# Minibinder variants against a PPPDE domain-containing protein

The target was a PPPDE domain-containing protein from Mesangiospermae.

Target sequence: MICGVIKRKKKTGSHPVYLNVYDITPMNGYAYWFGLGIYHSGVQVHGVEYAFGAHEYTTTGIFEVEPKRCPGFMFRKSILIGRTDLGPREVRTFMEKLSEEYAGNTYNLITKNCNHFCNDACLGLAGKSIPHWVNRLARLAEL

Starting binder: MTLEEKILDYIEEVNKIQFKAYYEAFNSPSNKPSKGLKPDPNSEKAQKFLKKKIKELKKLVKEILKFL

Modelled complex:
């Protein structure tokens, strides 16, 4: 028997994990930088979107918003990354643990951004990474 | 303006918009500020932090551009 809470949530199959991708600025100049586009993303699971943002304190930068409704960004698309067997409580526990690695004052648009968090979350929840184009500039900086 | 200057301006603008995302999420009706502080992106501390991060980011982007 797996944990009793997990067992009840799994009887109907696995749960979808989506990556919701946003444009950060509406400027048309992004056609010029299409291959180096800079996006925001959040991970949607169990009706909650989890994302990582910057602030000046050492507390977590993880925040929750209504799916596809992150304020300040323009929703672009939702991508089914995979599925998780974790129920809502287990996902929240997972996110709380992951949030310890994502303090708001550690946010960096290139080296540690919202898309890095989403990649870690998707790997932990569904065993799959996010599409490379979502964080392409950061990936190029690693070379 | 040079291409480098345009890229740096773009990156700075994106960083400023991204910087506000956390605070705007806290202004939604369902969120609460963290322990004891109401987040304010216009506070002196927030603005000093933002300026520091933009300076660091521009330096990093200049280094990346040397290899492109």
């Amino acid at each position: 028997m797996i944990c009793g809470v997990i067992k009840r949530k799994k009887k109907t199959g696995s749960h979808p994990v989506y990556l919701n991708v946003y444009d950060i600025t509406p400027m048309n100049g992004y056609a010029y930088w299409f291959g180096l586009g800079i996006y925001h993303s959040g991970v949607q699971v169990h009706g909650v979107e989890y994302a990582f943002g910057a602030h000046e304190y050492t507390t977590t930068g993880i925040f929750e918003v209504e799916p596809k409704r992150c304020p300040g960004f323009m929703f672009r698309k939702s991508i089914l990354i995979g599925r998780t067997d974790l129920g809502p409580r287990e996902v929240r526990t997972f996110m709380e643990k992951l949030s310890e690695e994502y303090a708001g004052n550690t946010y960096n648009l290139i080296t540690k951004n919202c898309n890095h968090f989403c990649n870690d979350a998707c790997l932990g929840l569904a065993g799959k990474s996010i599409p490379h184009w979502v964080n392409r500039l950061a990936r190029l900086a690693e070379l | 303006m040079t291409l480098e200057e345009k890229i740096l301006d773009y990156i700075e603008e994106v960083n400023k918009i991204q910087f506000k995302a956390y605070y705007e999420a806290f202004n939604s009706p369902s969120n609460k500020p963290s322990k004891g502080l109401k987040p304010d992106p216009n506070s002196e501390k927030a603005q000093k932090f933002l300026k520091k991060k933009i300076k660091e980011l521009k330096k990093l982007v200049k280094e990346i551009l040397k290899f492109l």

All structures and effects on binding were predicted by computer, and none was measured.

1. The first candidate put D40S+K45L into the starting binder, the initial reference. Loop residue D40 grazed target E56, and K45 in helix 2 lay against target E56 and Y57. The complex was predicted to form about as readily, so neither mutation was kept. Both new side chains made the old contacts, suggesting that the lysine's charge mattered little.

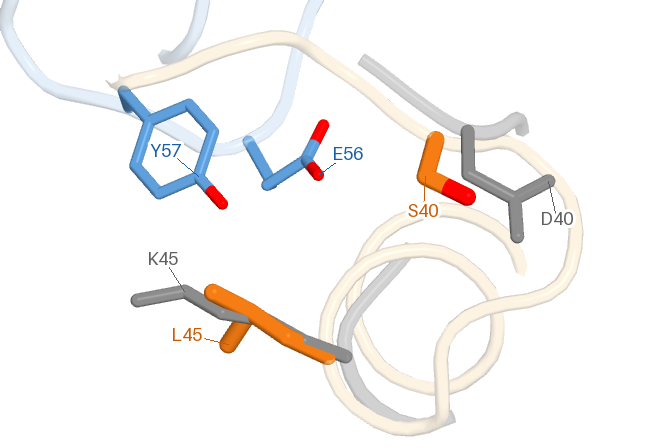
D40S+K45L beside target E56 and Y57, with old side chains gray, new ones orange and target residues blue. Each close-up shows one of several predicted models, with close polar atoms joined by dashes; a bond that most other predictions lack is treated as absent in the text.

2. L60Y replaced a helix 2 leucine that rested on target I110. Predicted binding stayed level, and the reference stood. The tyrosine also reached target T111, while binder V14 lost target L109, so the larger ring may simply have traded one contact for another.

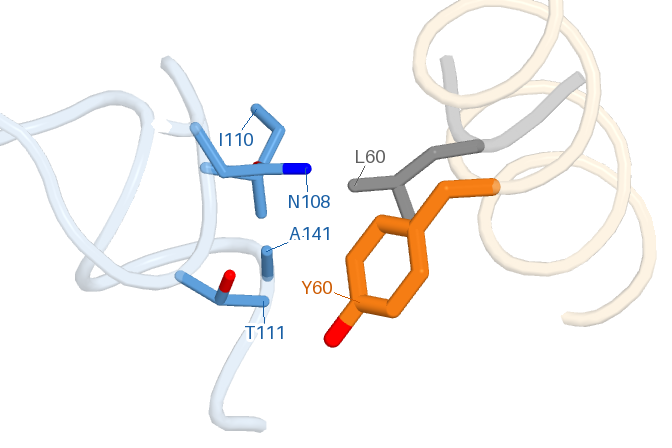
L60Y with target N108, I110, T111 and A141.

3. I17L+L60Q changed that same leucine on target I110, along with a helix 1 isoleucine touching target I24, T25 and F73. Modelled binding was better, and this became the reference. L17 kept target I24 and T25, while Q60 stayed on target I110 and hydrogen-bonded to N108. An amide plausibly suited that partly polar patch, but neither mutation was tested alone.

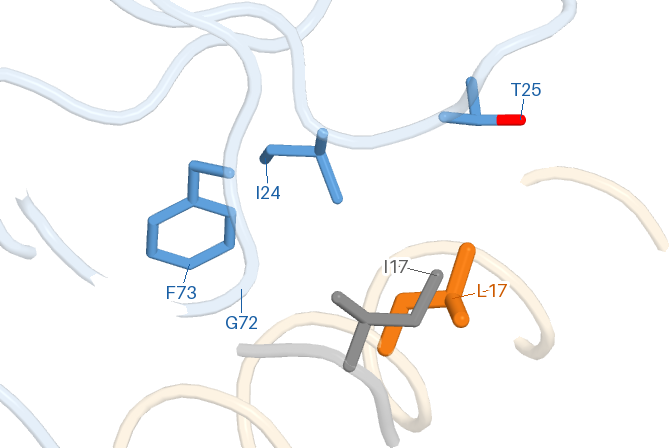
I17L with target I24, T25, G72 and F73.

4. F26K+Q60R altered a helix 1 ring lying on target G53, H55, G61 and F63, and the glutamine bonded to target N108. The complex was predicted to form far less readily, and the pair was dropped. K26 only brushed target F63; R60 kept target I110 but bonded to the A141 backbone instead of N108. Losing either the ring's packing or the amide's bond could have contributed.

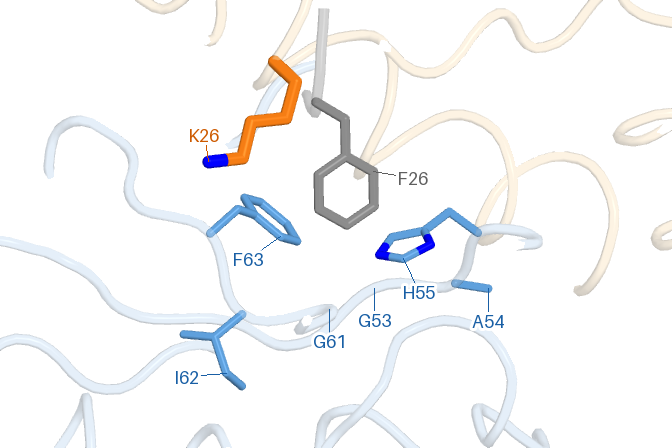
F26K with target G53, H55, G61 and F63.

5. I7S+F19V shrank two helix 1 residues, I7 on target W33 and F19 on target A54 and Y107. Computed binding held steady, leaving the reference unchanged. S7 still met target W33, whereas V19 had no lasting contact, so neither large side chain seemed essential.

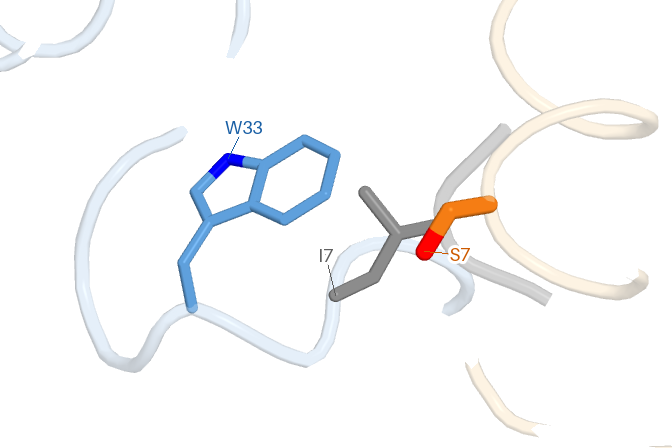
I7S with target W33.

6. P39L exchanged a loop proline that sat against target H55 and Y57. Predicted binding was on par with the reference, which stayed. Leucine covered the same two rings, apparently offering an equivalent nonpolar surface.

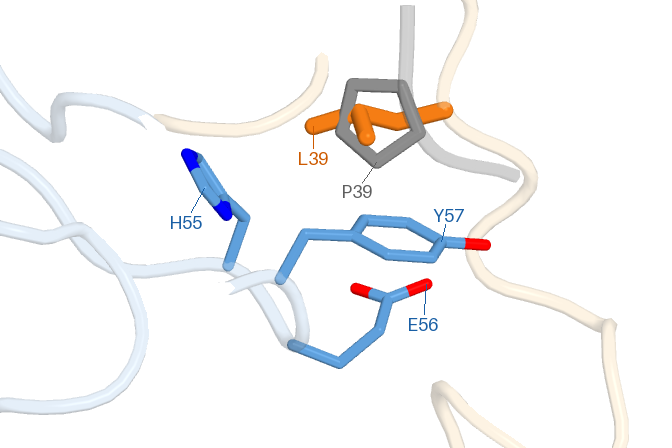
P39L with target H55, E56 and Y57.

7. F26S removed the helix 1 ring from target G53, H55, G61 and F63. The complex was expected to form less readily, and F26 was retained. Serine made no steady contact, and binder F19 and A21 lost target Y107 and G72, respectively. The ring probably helped seat the helix on a patch where glycines leave room for bulk.

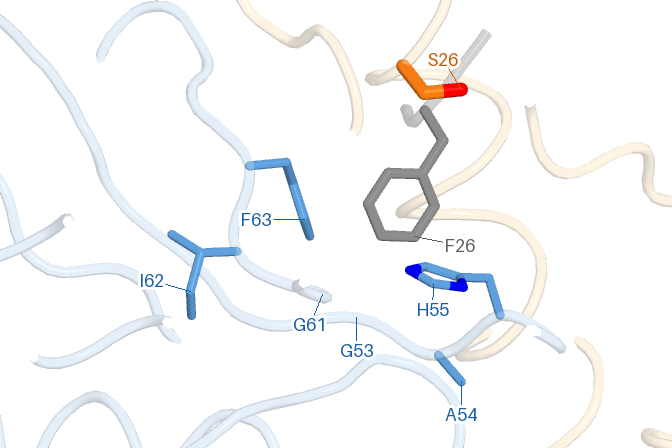
F26S with target G53, H55, G61 and F63.

8. L57K replaced a helix 2 leucine nestled against target L109 and I110. Predicted binding dropped, and the reference stood. Lysine kept only target L109, and binder L17 lost target I24. Placing a charge beside these aliphatic side chains was the likely cost.

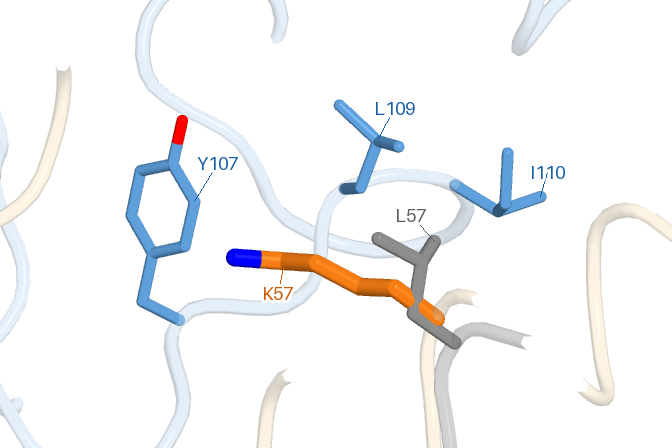
L57K with target Y107, L109 and I110.

9. F26Y+N31D changed the ring on target G53, H55, G61 and F63, and a loop asparagine that also touched F63. Modelled binding was far worse than that of the reference, and both were discarded. Y26 had no stable contact, and D31 merely grazed target E64. The hydroxyl may not have fitted, or the aspartate may have been repelled by that glutamate; the pair could not distinguish these.

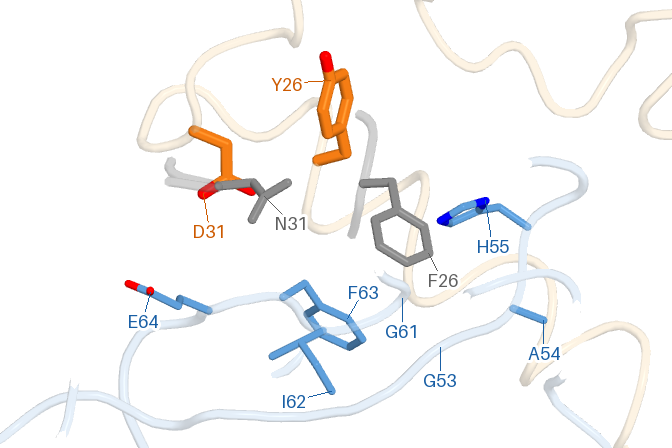
F26Y+N31D with target G53, H55, G61, F63 and E64.

10. N31K+A46N replaced the asparagine on target F63 and a helix 2 alanine that skimmed target E56. The complex was predicted to form far less readily, so neither was kept. N46 gained a hydrogen bond to target E56, but K31 left target F63 and scarcely reached E64 and V65. Binder F19 and A21 lost the same contacts as in candidate 7, hinting that helix 1 had shifted.

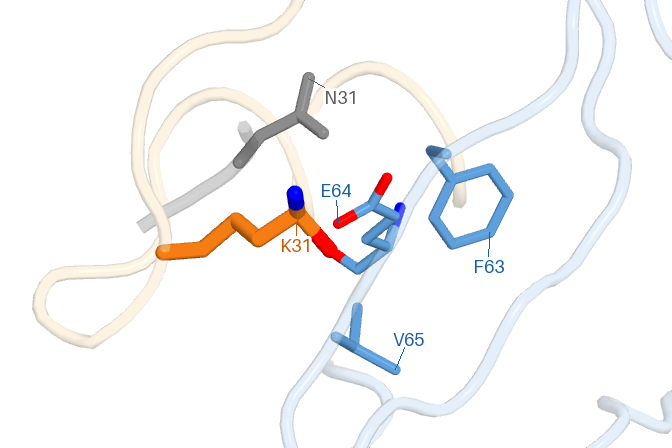
N31K with target F63, E64 and V65.

11. I11L+L17Y varied helix 1, where I11 lightly touched target I38, L109 and L137, and L17 lay on target I24 and T25. Computed binding stayed level, and the reference remained. L11 settled against target I38 and L137. Y17 added target P26, G72 and F73, with hydrogen bonds to the T25 and G72 backbones. The contacts did not explain why this brought no gain.

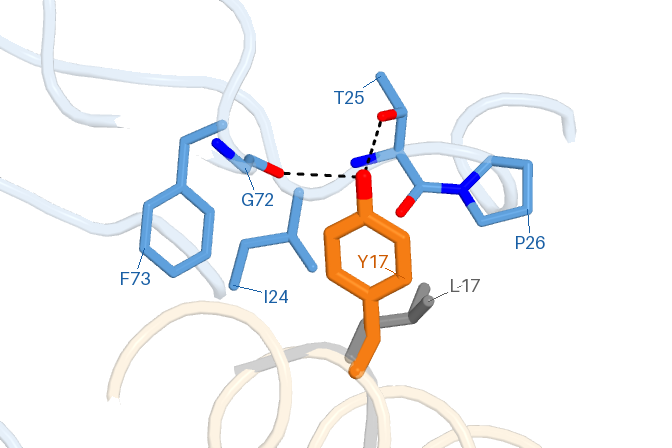
L17Y with target I24, T25, P26, G72 and F73.

12. A21F+K32R enlarged a helix 1 alanine on target G72 and F73 and changed a loop lysine just reaching target E64. Predicted binding matched that of the reference, which was retained. F21 found no new partners, and R32 lay against target E64 and R92. Repulsion between the arginines may have offset any attraction to the glutamate.

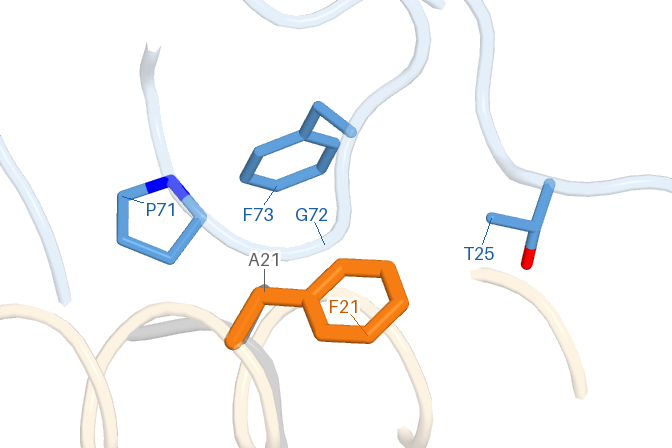
A21F with target T25, P71, G72 and F73.

13. L3V+K45I changed L3 in helix 1, which had no regular partner, and the lysine on target E56 and Y57. The complex was expected to form as readily, and the pair was not carried forward. V3 remained free and I45 kept only target E56, again suggesting that position 45 needed no charge.

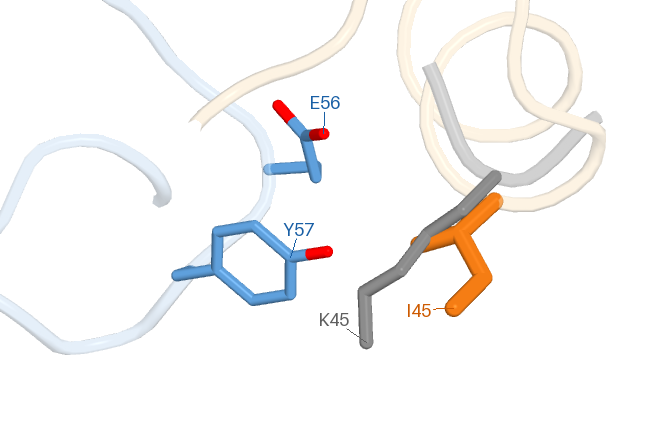
K45I with target E56 and Y57.

14. P33F replaced a loop proline whose only partner was target F63. Predicted binding rose, making this the reference. F33 lay against target Y50, I62, F63 and E64 in the strands and R92, M95, E96 and S99 in a helix, and its backbone hydrogen-bonded to E64. The ring probably filled a recess between strands and helix that proline could not reach.

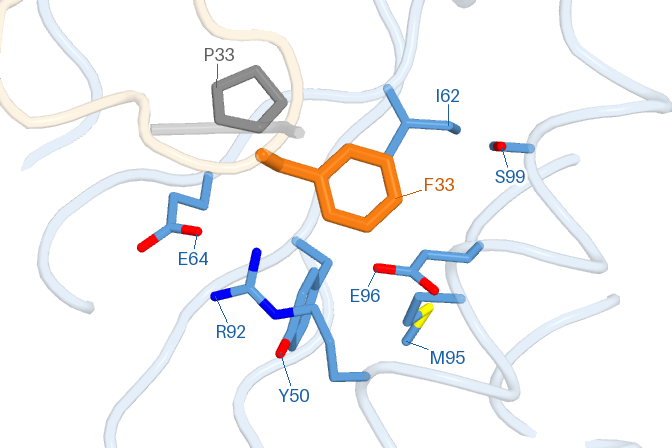
P33F with target Y50, I62, E64, R92, M95, E96 and S99.

15. A21S+L57K changed the alanine on target G72 and F73 and the leucine on target L109 and I110. Modelled binding was worse than that of the reference, which stayed. Both positions kept their partners, but binder E24 lost target P71 and binder I64 lost target I110. The lysine was the likelier cause, given its effect alone in candidate 8.

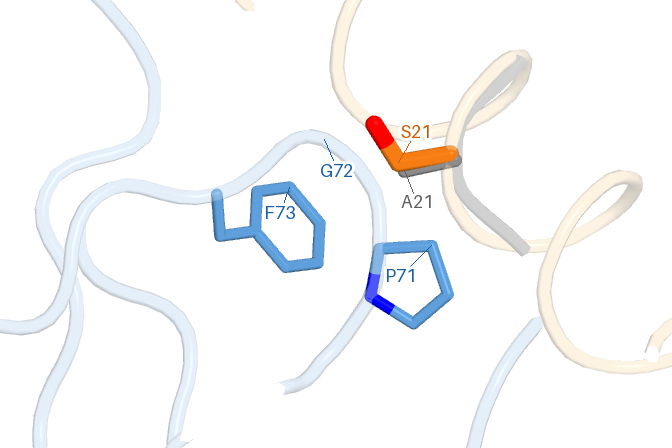
A21S with target P71, G72 and F73.

16. Y10E+A21S replaced a helix 1 tyrosine on target A31 and I38, along with the alanine on target G72 and F73. The complex was predicted to form about as readily, and neither was adopted. S21 kept its partners, while E10 moved to target G29 and Y30 and hydrogen-bonded to the Y30 and A31 backbones. These bonds may have made up for the lost ring.

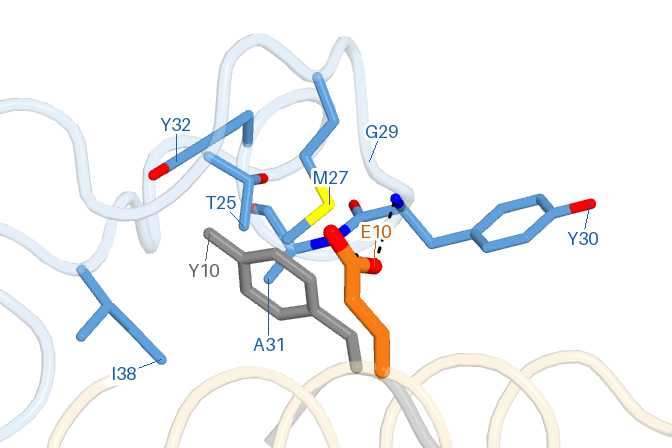
Y10E with target G29, Y30, A31 and I38.

17. P39L+L57S changed the loop proline, by now touching only target H55, and the leucine on target L109 and I110. Computed binding rose, and this became the reference. L39 spanned target H55 and Y57, while S57 kept only target L109. In the binder loop, K32 gained a backbone hydrogen bond to target E64 and K35 a salt bridge to target E96, although binder F26 lost target G53 and F63. The loop may have settled more favorably, but P39L alone had been neutral in an earlier reference and L57S was never isolated, so neither could take the credit.

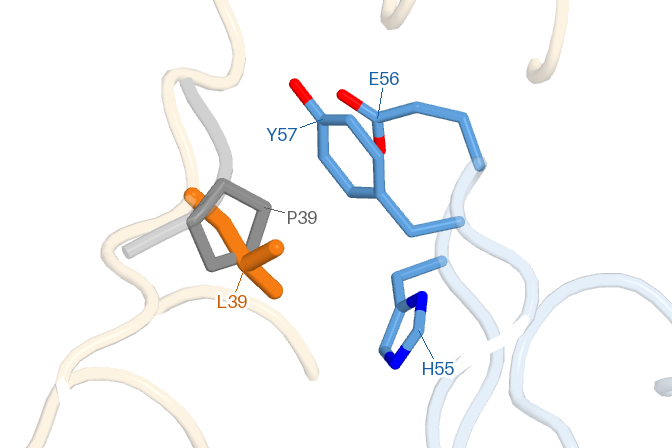
P39L with target H55, E56 and Y57.

The best design overall was candidate 17, carrying I17L+P33F+P39L+L57S+L60Q. Its predicted binding was far better than that of the starting binder, and its interface was modelled with confidence.

Final binder: MTLEEKILDYIEEVNKLQFKAYYEAFNSPSNKFSKGLKLDPNSEKAQKFLKKKIKESKKQVKEILKFL

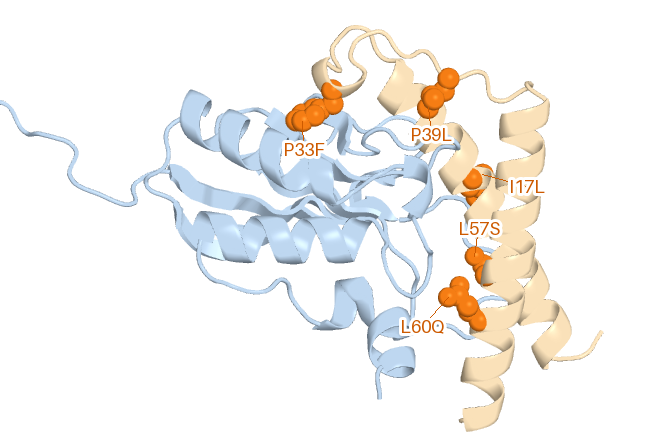
The final complex, with the target pale blue, the binder pale orange and side chains that differ from the start as orange spheres.

Against this target, the predictions favored phenylalanine at binder position 33, between the target's strands and its R92–S99 helix, and at position 26, against target H55 and G61. They also favored keeping binder N31 beside target F63 and E64, although it was only changed in pairs. Binder L17 on target I24 and T25 was favored together with Q60, whose amide bonded to target N108. Likewise, binder L39 on target H55 and Y57 was favored together with a small, neutral S57. Binder Q18, Y22 and Y23 supplied hydrogen bonds to target Y107, H40 and E56 in the final model, but were never varied.

The predictions argued against serine at binder position 26 and lysine at 57 and, on paired evidence only, against lysine or tyrosine at 26 and either charge at 31. Binder positions 3, 7, 10, 11, 19, 21, 32, 40 and 45 each tolerated a substitution without predicted gain, even where it added contacts.